# A nanobody facing a greasy strand patch ringed by lysines

How does a binder grip a surface that is oily in the middle and positively charged around it? The target, a DUF1573 domain-containing protein from a Calditrichota bacterium, poses that problem. Its strands offer valine, leucine and isoleucine side chains, with several lysines and an arginine close by. A partner needs greasy groups for the first and negative or hydrogen-bonding groups for the second, each in the right place.

All structures and outcomes here are computed by a prediction model, not measured, and may not reflect real binding.

Target sequence: MRYLLLVMITFWGFSSSLLAQQIQFLHPKVLDMGEVLQGNVIEGEIKFVNTGDGVVEIEKIKPSCGCTTVPPGKMNYASGDTAVIPFKINTKSFQGIIRKSIKITFKNVEPKSELIIIQANVLTEVKVAPRFLNFQSVPFNPDTTFTQFLEIENTSKKPVNITKIYTKSPYLKIIPTTATIPPGKSQLIRVELNPAQPGRLNNTIKIETDHPTQKQFTIPVFIFVQQKKS

Starting nanobody sequence: QVQLAETGGGLVQPGGARTLSCAASESLSGIVLMGWYRQAPGKPRELVAEIDNDDDTNYGDSLKGRFTISRDNAANTVNLQMNNLAPEDTALYYCNAYVVRRNRLYDYWGQGTQVTVSS

A model of the two together, with the target as the first chain:
Amino acid sequence: MRYLLLVMITFWGFSSSLLAQQIQFLHPKVLDMGEVLQGNVIEGEIKFVNTGDGVVEIEKIKPSCGCTTVPPGKMNYASGDTAVIPFKINTKSFQGIIRKSIKITFKNVEPKSELIIIQANVLTEVKVAPRFLNFQSVPFNPDTTFTQFLEIENTSKKPVNITKIYTKSPYLKIIPTTATIPPGKSQLIRVELNPAQPGRLNNTIKIETDHPTQKQFTIPVFIFVQQKKS
Amino acid sequence: QVQLAETGGGLVQPGGARTLSCAASESLSGIVLMGWYRQAPGKPRELVAEIDNDDDTNYGDSLKGRFTISRDNAANTVNLQMNNLAPEDTALYYCNAYVVRRNRLYDYWGQGTQVTVSS
Repeated sequence: MRYLLLVMITFWGFSSSLLAQQIQFLHPKVLDMGEVLQGNVIEGEIKFVNTGDGVVEIEKIKPSCGCTTVPPGKMNYASGDTAVIPFKINTKSFQGIIRKSIKITFKNVEPKSELIIIQANVLTEVKVAPRFLNFQSVPFNPDTTFTQFLEIENTSKKPVNITKIYTKSPYLKIIPTTATIPPGKSQLIRVELNPAQPGRLNNTIKIETDHPTQKQFTIPVFIFVQQKKS
Repeated sequence: QVQLAETGGGLVQPGGARTLSCAASESLSGIVLMGWYRQAPGKPRELVAEIDNDDDTNYGDSLKGRFTISRDNAANTVNLQMNNLAPEDTALYYCNAYVVRRNRLYDYWGQGTQVTVSS
């Protein structure tokens, strides 16, 4: 009996498996933020409790991309403490289903790393197509124009006002520069190039809207005007 | 379910190079994070490199520059290019993948492939 108790205590005292269960997350490892309008910042919190007897030590917290930020914070949590790790995700560059990860690496917990996924469906209600304009190599001629179109689509249930469409280029003309787009409708934008200077004349078109989260669009315009014939 | 198969291990001379490949049984677009871990005898398992579904990468300490992880969606593989290998790189190399399905996170591990750098 004494020998079996000593063996049982020895096995219990060498229980590395107890270290592997010293934390408990207070949420699923996939945090589903639902539908989010593009341009909103997703904000949330990772939460876990130190359920062990020792101090939980975080070595590092690594988000998967620059779009995700985790501010510096507390890295050590006493027995019974709750860790609260806030995060923000910029959605400006995404549409559709996104999954971004945050990896928490511990010094003294098994498993050494835990992965939390933040999932969302990033919705767009204003769409501009194409994403860029390309005026192929065009001849120098100040007396003519070349034309391409942008289409601005409103897929929302409310009217969208295009408050300003502009460029810094003196060689581009934009028609119209304002519009009101009814729900489910589109607006064509005429872009005219006057090839009055040889060379590369790349620029951008900026589109401003009153949509609450899709307020600005930038459309690259690639331009090459052939040299003058002598 | 996702199954992972590692290839490319073996014996290599110091200063040499080797490419490990990990084939996944399903499309890589459904996987949120894939990577390589290694474990040398008597040492804990450590991160070597990982790549997410946006092709952002993360490397173990002091391995960036020598080791490069990449994804090949056409071949349905994740590859680890290892350059300037040293005896310290001798380890069992494991492929790992994280998959989200129906709002649950699953992780999968390969059987491992041995890389041995002779000295």

Residues are numbered sequentially along each chain. In the starting nanobody, Val32 and Leu33 (CDR1) and Tyr98, Val100 and Leu105 (CDR3) cover the target's Val30, Leu115 and Ile117. In CDR2, Glu50 and Asp54 form salt bridges with the target's Lys103 and Lys100. This design is the first reference; each variant is compared with the best design so far.

## p.Leu105Ile

Leu105 in CDR3 lies against the target's Lys29, Leu115 and Ile117. Can isoleucine, equally greasy and equal in size, replace it?

The variant is predicted to diminish binding severely, so the reference stays. The model cannot settle where Ile105 sits. Since size and polarity are unchanged, the likely culprit is shape: isoleucine branches closer to the backbone.

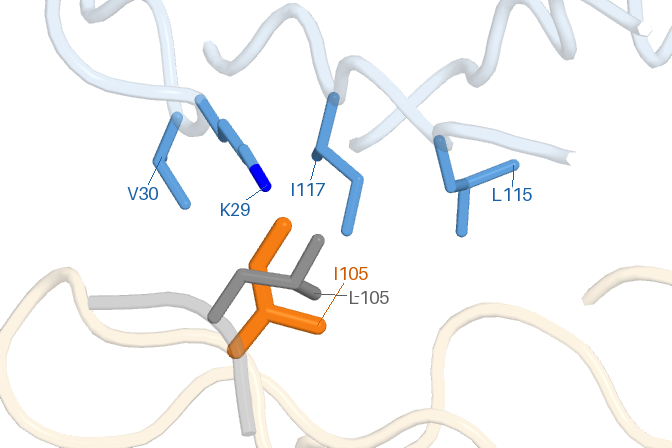
Close-up of p.Leu105Ile, with the old side chain gray, the new one orange and the target's Lys29, Val30, Leu115 and Ile117 blue. These views use one predicted model apiece and draw its polar contacts as dashes; the description keeps to bonds found in a majority of the models.

## p.Asn58Asp

Asn58 in CDR2 rests against the target's Lys62, with Lys60 nearby. What does a negative charge do here?

The mutation is predicted to stabilize the complex, and this variant becomes the reference. Asp58 forms a salt bridge with Lys60 and keeps its contact with Lys62. Elsewhere, the binder's Asn53 gains a side-chain hydrogen bond to the backbone of the target's Arg99. Opposite charges meeting probably accounts for at least part of the gain.

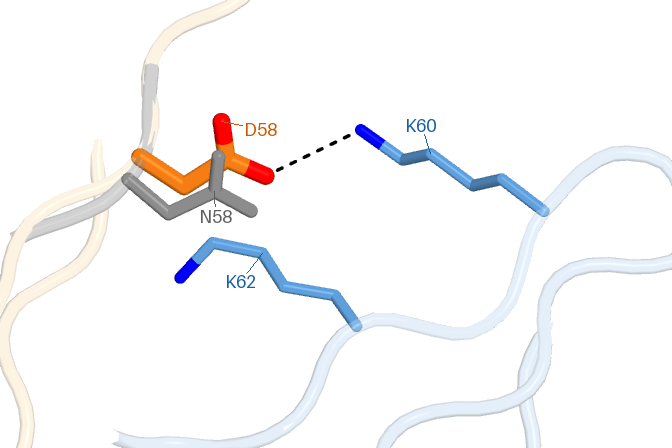
Close-up of p.Asn58Asp with the target's Lys60 and Lys62.

## p.Val32Gln and p.Glu50Gln

Val32 in CDR1 sits against the target's Arg99 and Ile117, while Glu50 in CDR2 contacts Lys103 and forms a salt bridge with it. Can two neutral, polar glutamines take over both jobs?

By the score, the double variant is far inferior, and the reference is kept. Neither glutamine is placed with confidence. One mutation puts a polar group against a greasy surface and the other removes a charge facing a lysine; either could hurt, and this variant cannot separate them.

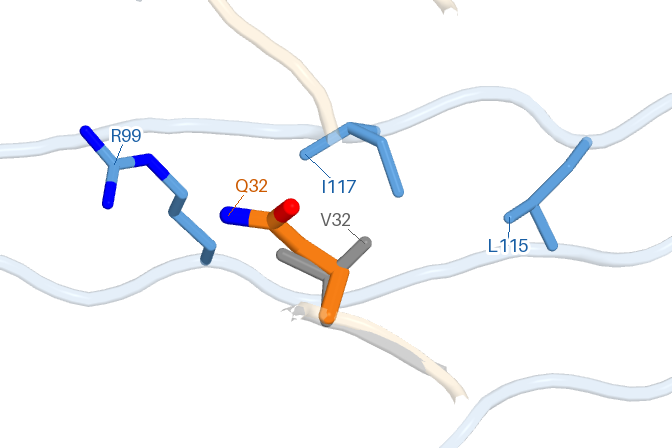
Close-up of p.Val32Gln, laid onto the earlier design's pose, with the target's Arg99, Leu115 and Ile117.

## p.Leu105Met

Back at Leu105, which still covers the target's Lys29, Leu115 and Ile117, would the longer, unbranched methionine serve?

It is predicted to destabilize the complex, though less drastically than isoleucine did, and the reference does not change. Met105 touches the same three residues, so the contacts do not explain the loss. Methionine's greater flexibility may make it a looser fit.

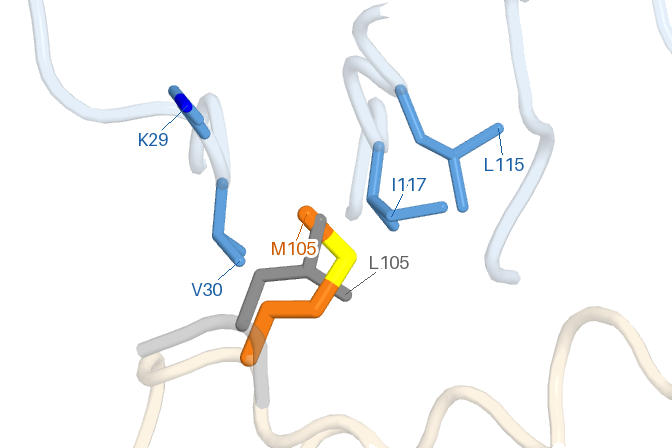
Close-up of p.Leu105Met with the target's Lys29, Val30, Leu115 and Ile117.

## p.Asp52Asn

Asp52 in CDR2 makes only slight contact with the target's Ser64, in a loop. What happens when its charge is exchanged for a neutral amide?

The variant is superior by the score and becomes the new reference. The side chain of Asn52 now hydrogen-bonds to the backbone of Ser64. There are costs: Tyr37 loses its hydrogen bond to Lys103, Asp56 its contact with Ser64, and Asp58 its packing against Lys62, though not its salt bridge with Lys60. The new hydrogen bond plausibly outweighs them.

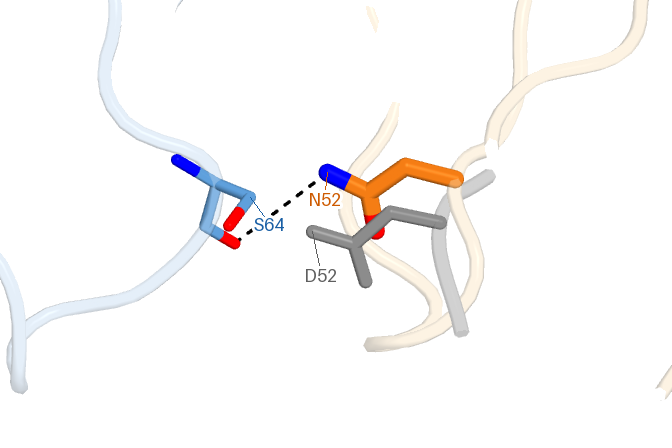
Close-up of p.Asp52Asn with the target's Ser64.

## p.Asp58His

Asp58, carried forward from an earlier variant, holds its salt bridge with the target's Lys60. Could histidine, an aromatic ring that is at most partly positive, do as well?

This mutation is predicted to diminish binding by a large margin, and Asp58 stays in the reference. His58 has no reliable position in the model. It cannot offer lysine a negative charge, but neither could the original asparagine, which fared less badly, so the ring's bulk may matter too.

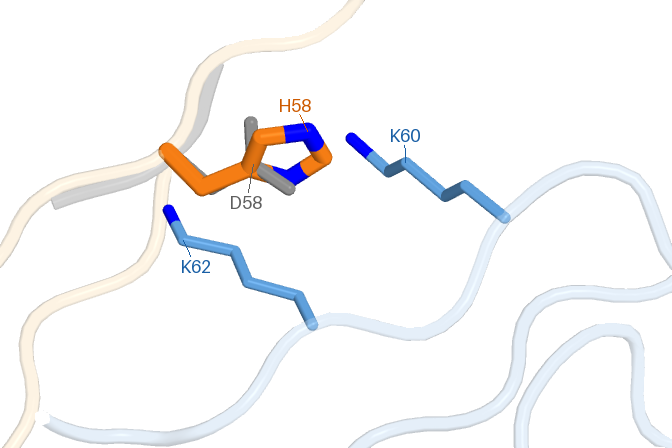
Close-up of p.Asp58His, laid onto the earlier design's pose, with the target's Lys60 and Lys62.

## p.Val32Thr

Val32 lies against the target's Arg99 and Ile117. Threonine is nearly the same size but swaps a methyl for a hydroxyl. Is that tolerated?

The complex is predicted to be strongly destabilized, leaving the reference as it was. Thr32 keeps only glancing contact with Arg99 and Ile117, and the packing that Asp58 regains against Lys62 does not make up for it. With size nearly constant, the added polarity is the likely problem.

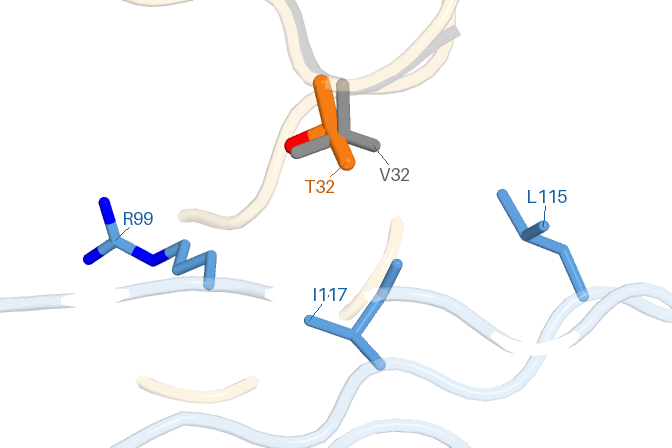
Close-up of p.Val32Thr with the target's Arg99, Leu115 and Ile117.

## p.Asn52Lys

Asn52 now hydrogen-bonds to the backbone of the target's Ser64. Would a long, positively charged lysine find a partner here?

By the score the variant is much inferior, and Asn52 is retained. The model finds no dependable placement for Lys52. Adding positive charge to a neighborhood already rich in lysine probably invites repulsion, and the hydrogen bond is gone.

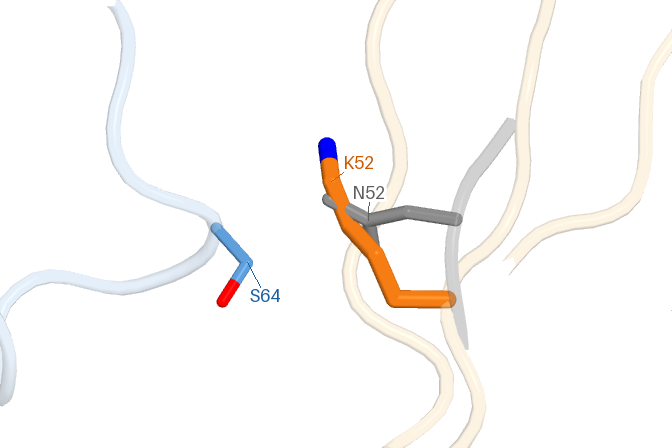
Close-up of p.Asn52Lys with the target's Ser64.

## p.Leu33Tyr and p.Asn53Glu

Leu33 in CDR1 covers the target's Leu115, and Asn53 in CDR2 lightly grazes Arg99. What if the first becomes a larger aromatic and the second gains a negative charge?

Together the two mutations are predicted to diminish binding, and the reference is unchanged. Tyr33 still rests on Leu115, and Glu53 grazes both Arg99 and Lys100 without forming a salt bridge. The contacts do not explain the loss, nor can it be assigned to either mutation.

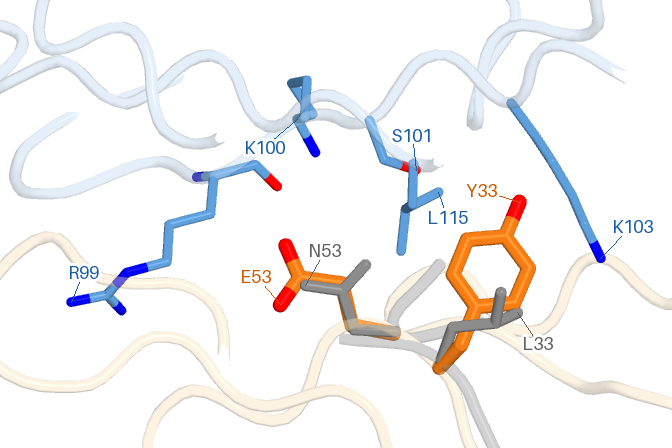
Close-up of p.Leu33Tyr and p.Asn53Glu with the target's Arg99, Lys100, Ser101, Lys103 and Leu115.

## p.Val32Ala

Val32 again faces the target's Arg99 and Ile117. Alanine stays nonpolar but is smaller. Is greasiness alone enough?

A steep drop in binding is predicted, and the reference keeps its valine. Ala32 has no trustworthy pose. The smaller side chain probably cannot cover the surface that valine covers.

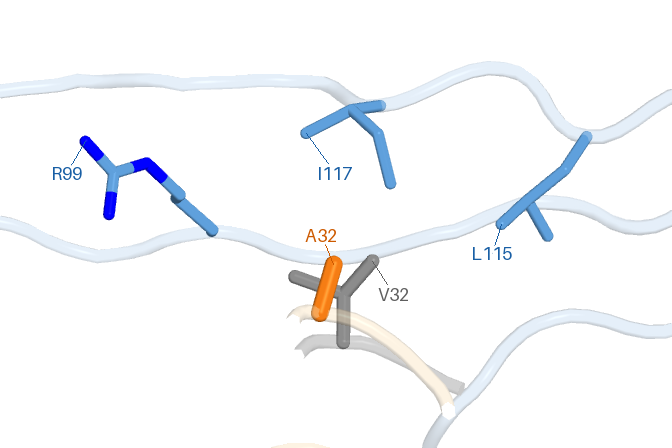
Close-up of p.Val32Ala with the target's Arg99, Leu115 and Ile117.

## p.Asn52Val

Asn52 holds its hydrogen bond to the backbone of the target's Ser64. Can a greasy valine fill the spot instead?

The mutation is predicted to destabilize the complex greatly, so it is not carried forward. Val52 is not confidently positioned, and its side chain cannot form a hydrogen bond, which is the probable reason for the loss.

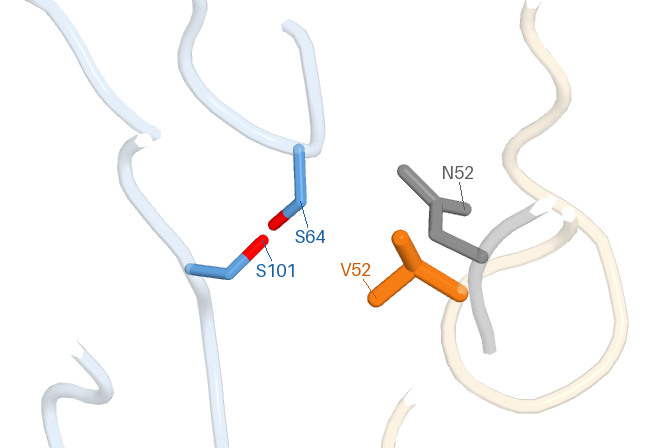
Close-up of p.Asn52Val with the target's Ser64 and Ser101.

## p.Asp54Glu

Asp54 in CDR2 hydrogen-bonds to the target's Ser64, lies against Cys65 and forms a salt bridge with Lys100. Does one more carbon, with the charge kept, matter?

The two designs are practically level by the score, and the reference keeps Asp54. Glu54 retains the salt bridge and touches both Ser64 and Cys65, though the hydrogen bond is no longer seen. The preserved charge likely explains the even result.

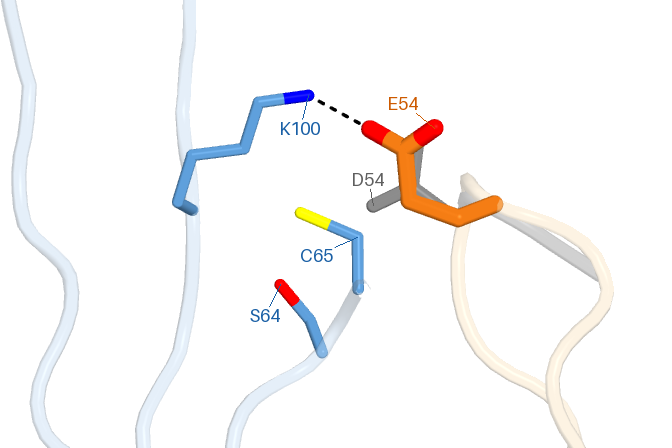
Close-up of p.Asp54Glu with the target's Ser64, Cys65 and Lys100.

## p.Arg104His

Arg104 in CDR3 only brushes the target's Val30. Does it matter if histidine replaces it?

Predicted binding is essentially unchanged, and the reference remains in place. His104 brushes Val30 just as lightly. A side chain with so little contact probably has little to lose.

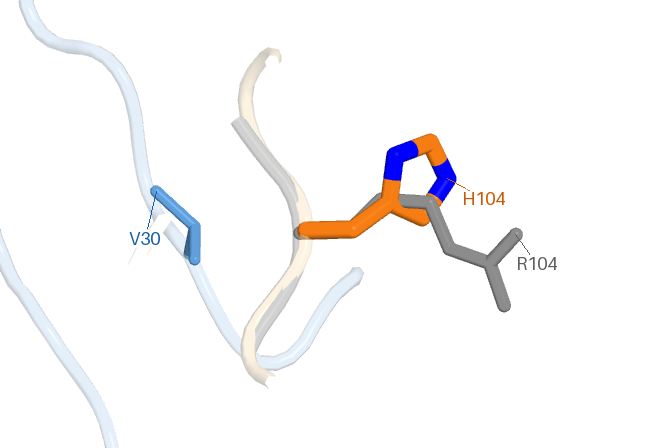
Close-up of p.Arg104His with the target's Val30.

## p.Tyr98His and p.Asp107Glu

Tyr98 in CDR3 lies against the target's Leu115, while Asp107, also in CDR3, has no steady contact with the target. What follows from a smaller aromatic at one and a longer acid at the other?

The pair is predicted to boost binding, and this variant becomes the reference. His98 still rests on Leu115, and Glu107 still has no steady contact. The contacts do not reveal the cause, and the gain belongs to the pair, not to either mutation alone.

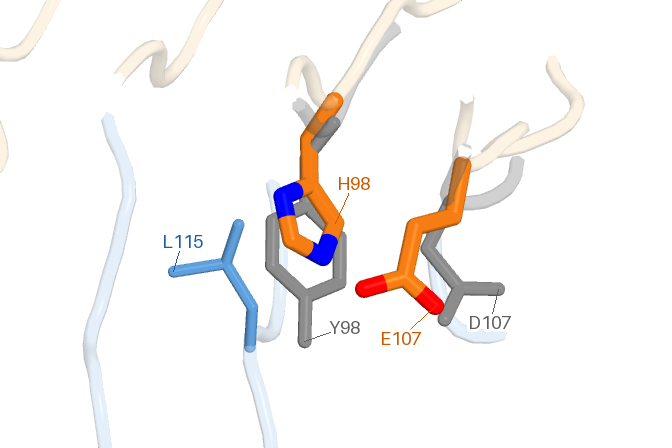
Close-up of p.Tyr98His and p.Asp107Glu with the target's Leu115.

## The best design

The last reference is the best design overall. It carries p.Asn58Asp, p.Asp52Asn, p.Tyr98His and p.Asp107Glu, and is far superior to the starting nanobody by the score, with moderate confidence in its predicted interface.

Final nanobody sequence: QVQLAETGGGLVQPGGARTLSCAASESLSGIVLMGWYRQAPGKPRELVAEINNDDDTDYGDSLKGRFTISRDNAANTVNLQMNNLAPEDTALYYCNAHVVRRNRLYEYWGQGTQVTVSS

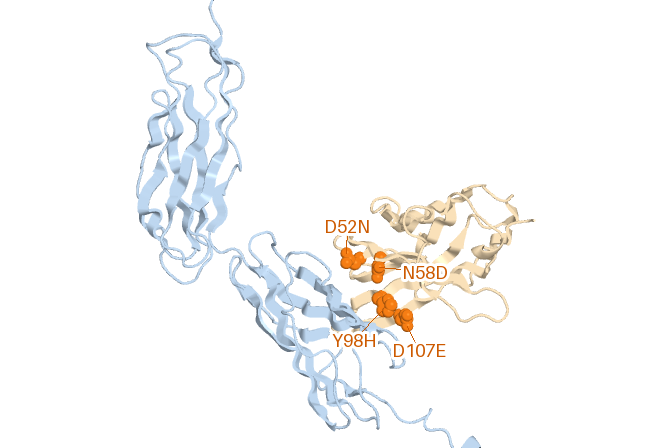
The whole final complex, with the target pale blue, the binder pale orange and the side chains that differ from the start shown as orange spheres.

## What this target wants from a binder

The predictions favor a greasy core with polar and acidic groups around it. At the core, Val32 and Leu105 are the most clearly tested. Position 32 wants a side chain both nonpolar and as large as valine: threonine and alanine each cost heavily. Position 105 wants leucine itself, since even close relatives lose. Val100, never varied, also covers Val30, Arg99 and Ile117.

Around the core, the target's lysines favor acids. Asp58 pairs with Lys60, and position 54 accepts either acid opposite Lys100. Glu50 pairs with Lys103, but was changed only alongside Val32, so its own worth is unproven. Acid is not always the answer, however: position 52 prefers asparagine, which reaches the backbone of Ser64, over aspartate, lysine or valine.

Histidine at position 98 is favored only in company with Glu107, and the loss with Tyr33 and Glu53 is likewise shared. Position 104 appears tolerant. What the predictions advise against is polarity or lost bulk at 32, a reshaped side chain at 105, lysine or valine at 52, and histidine at 58.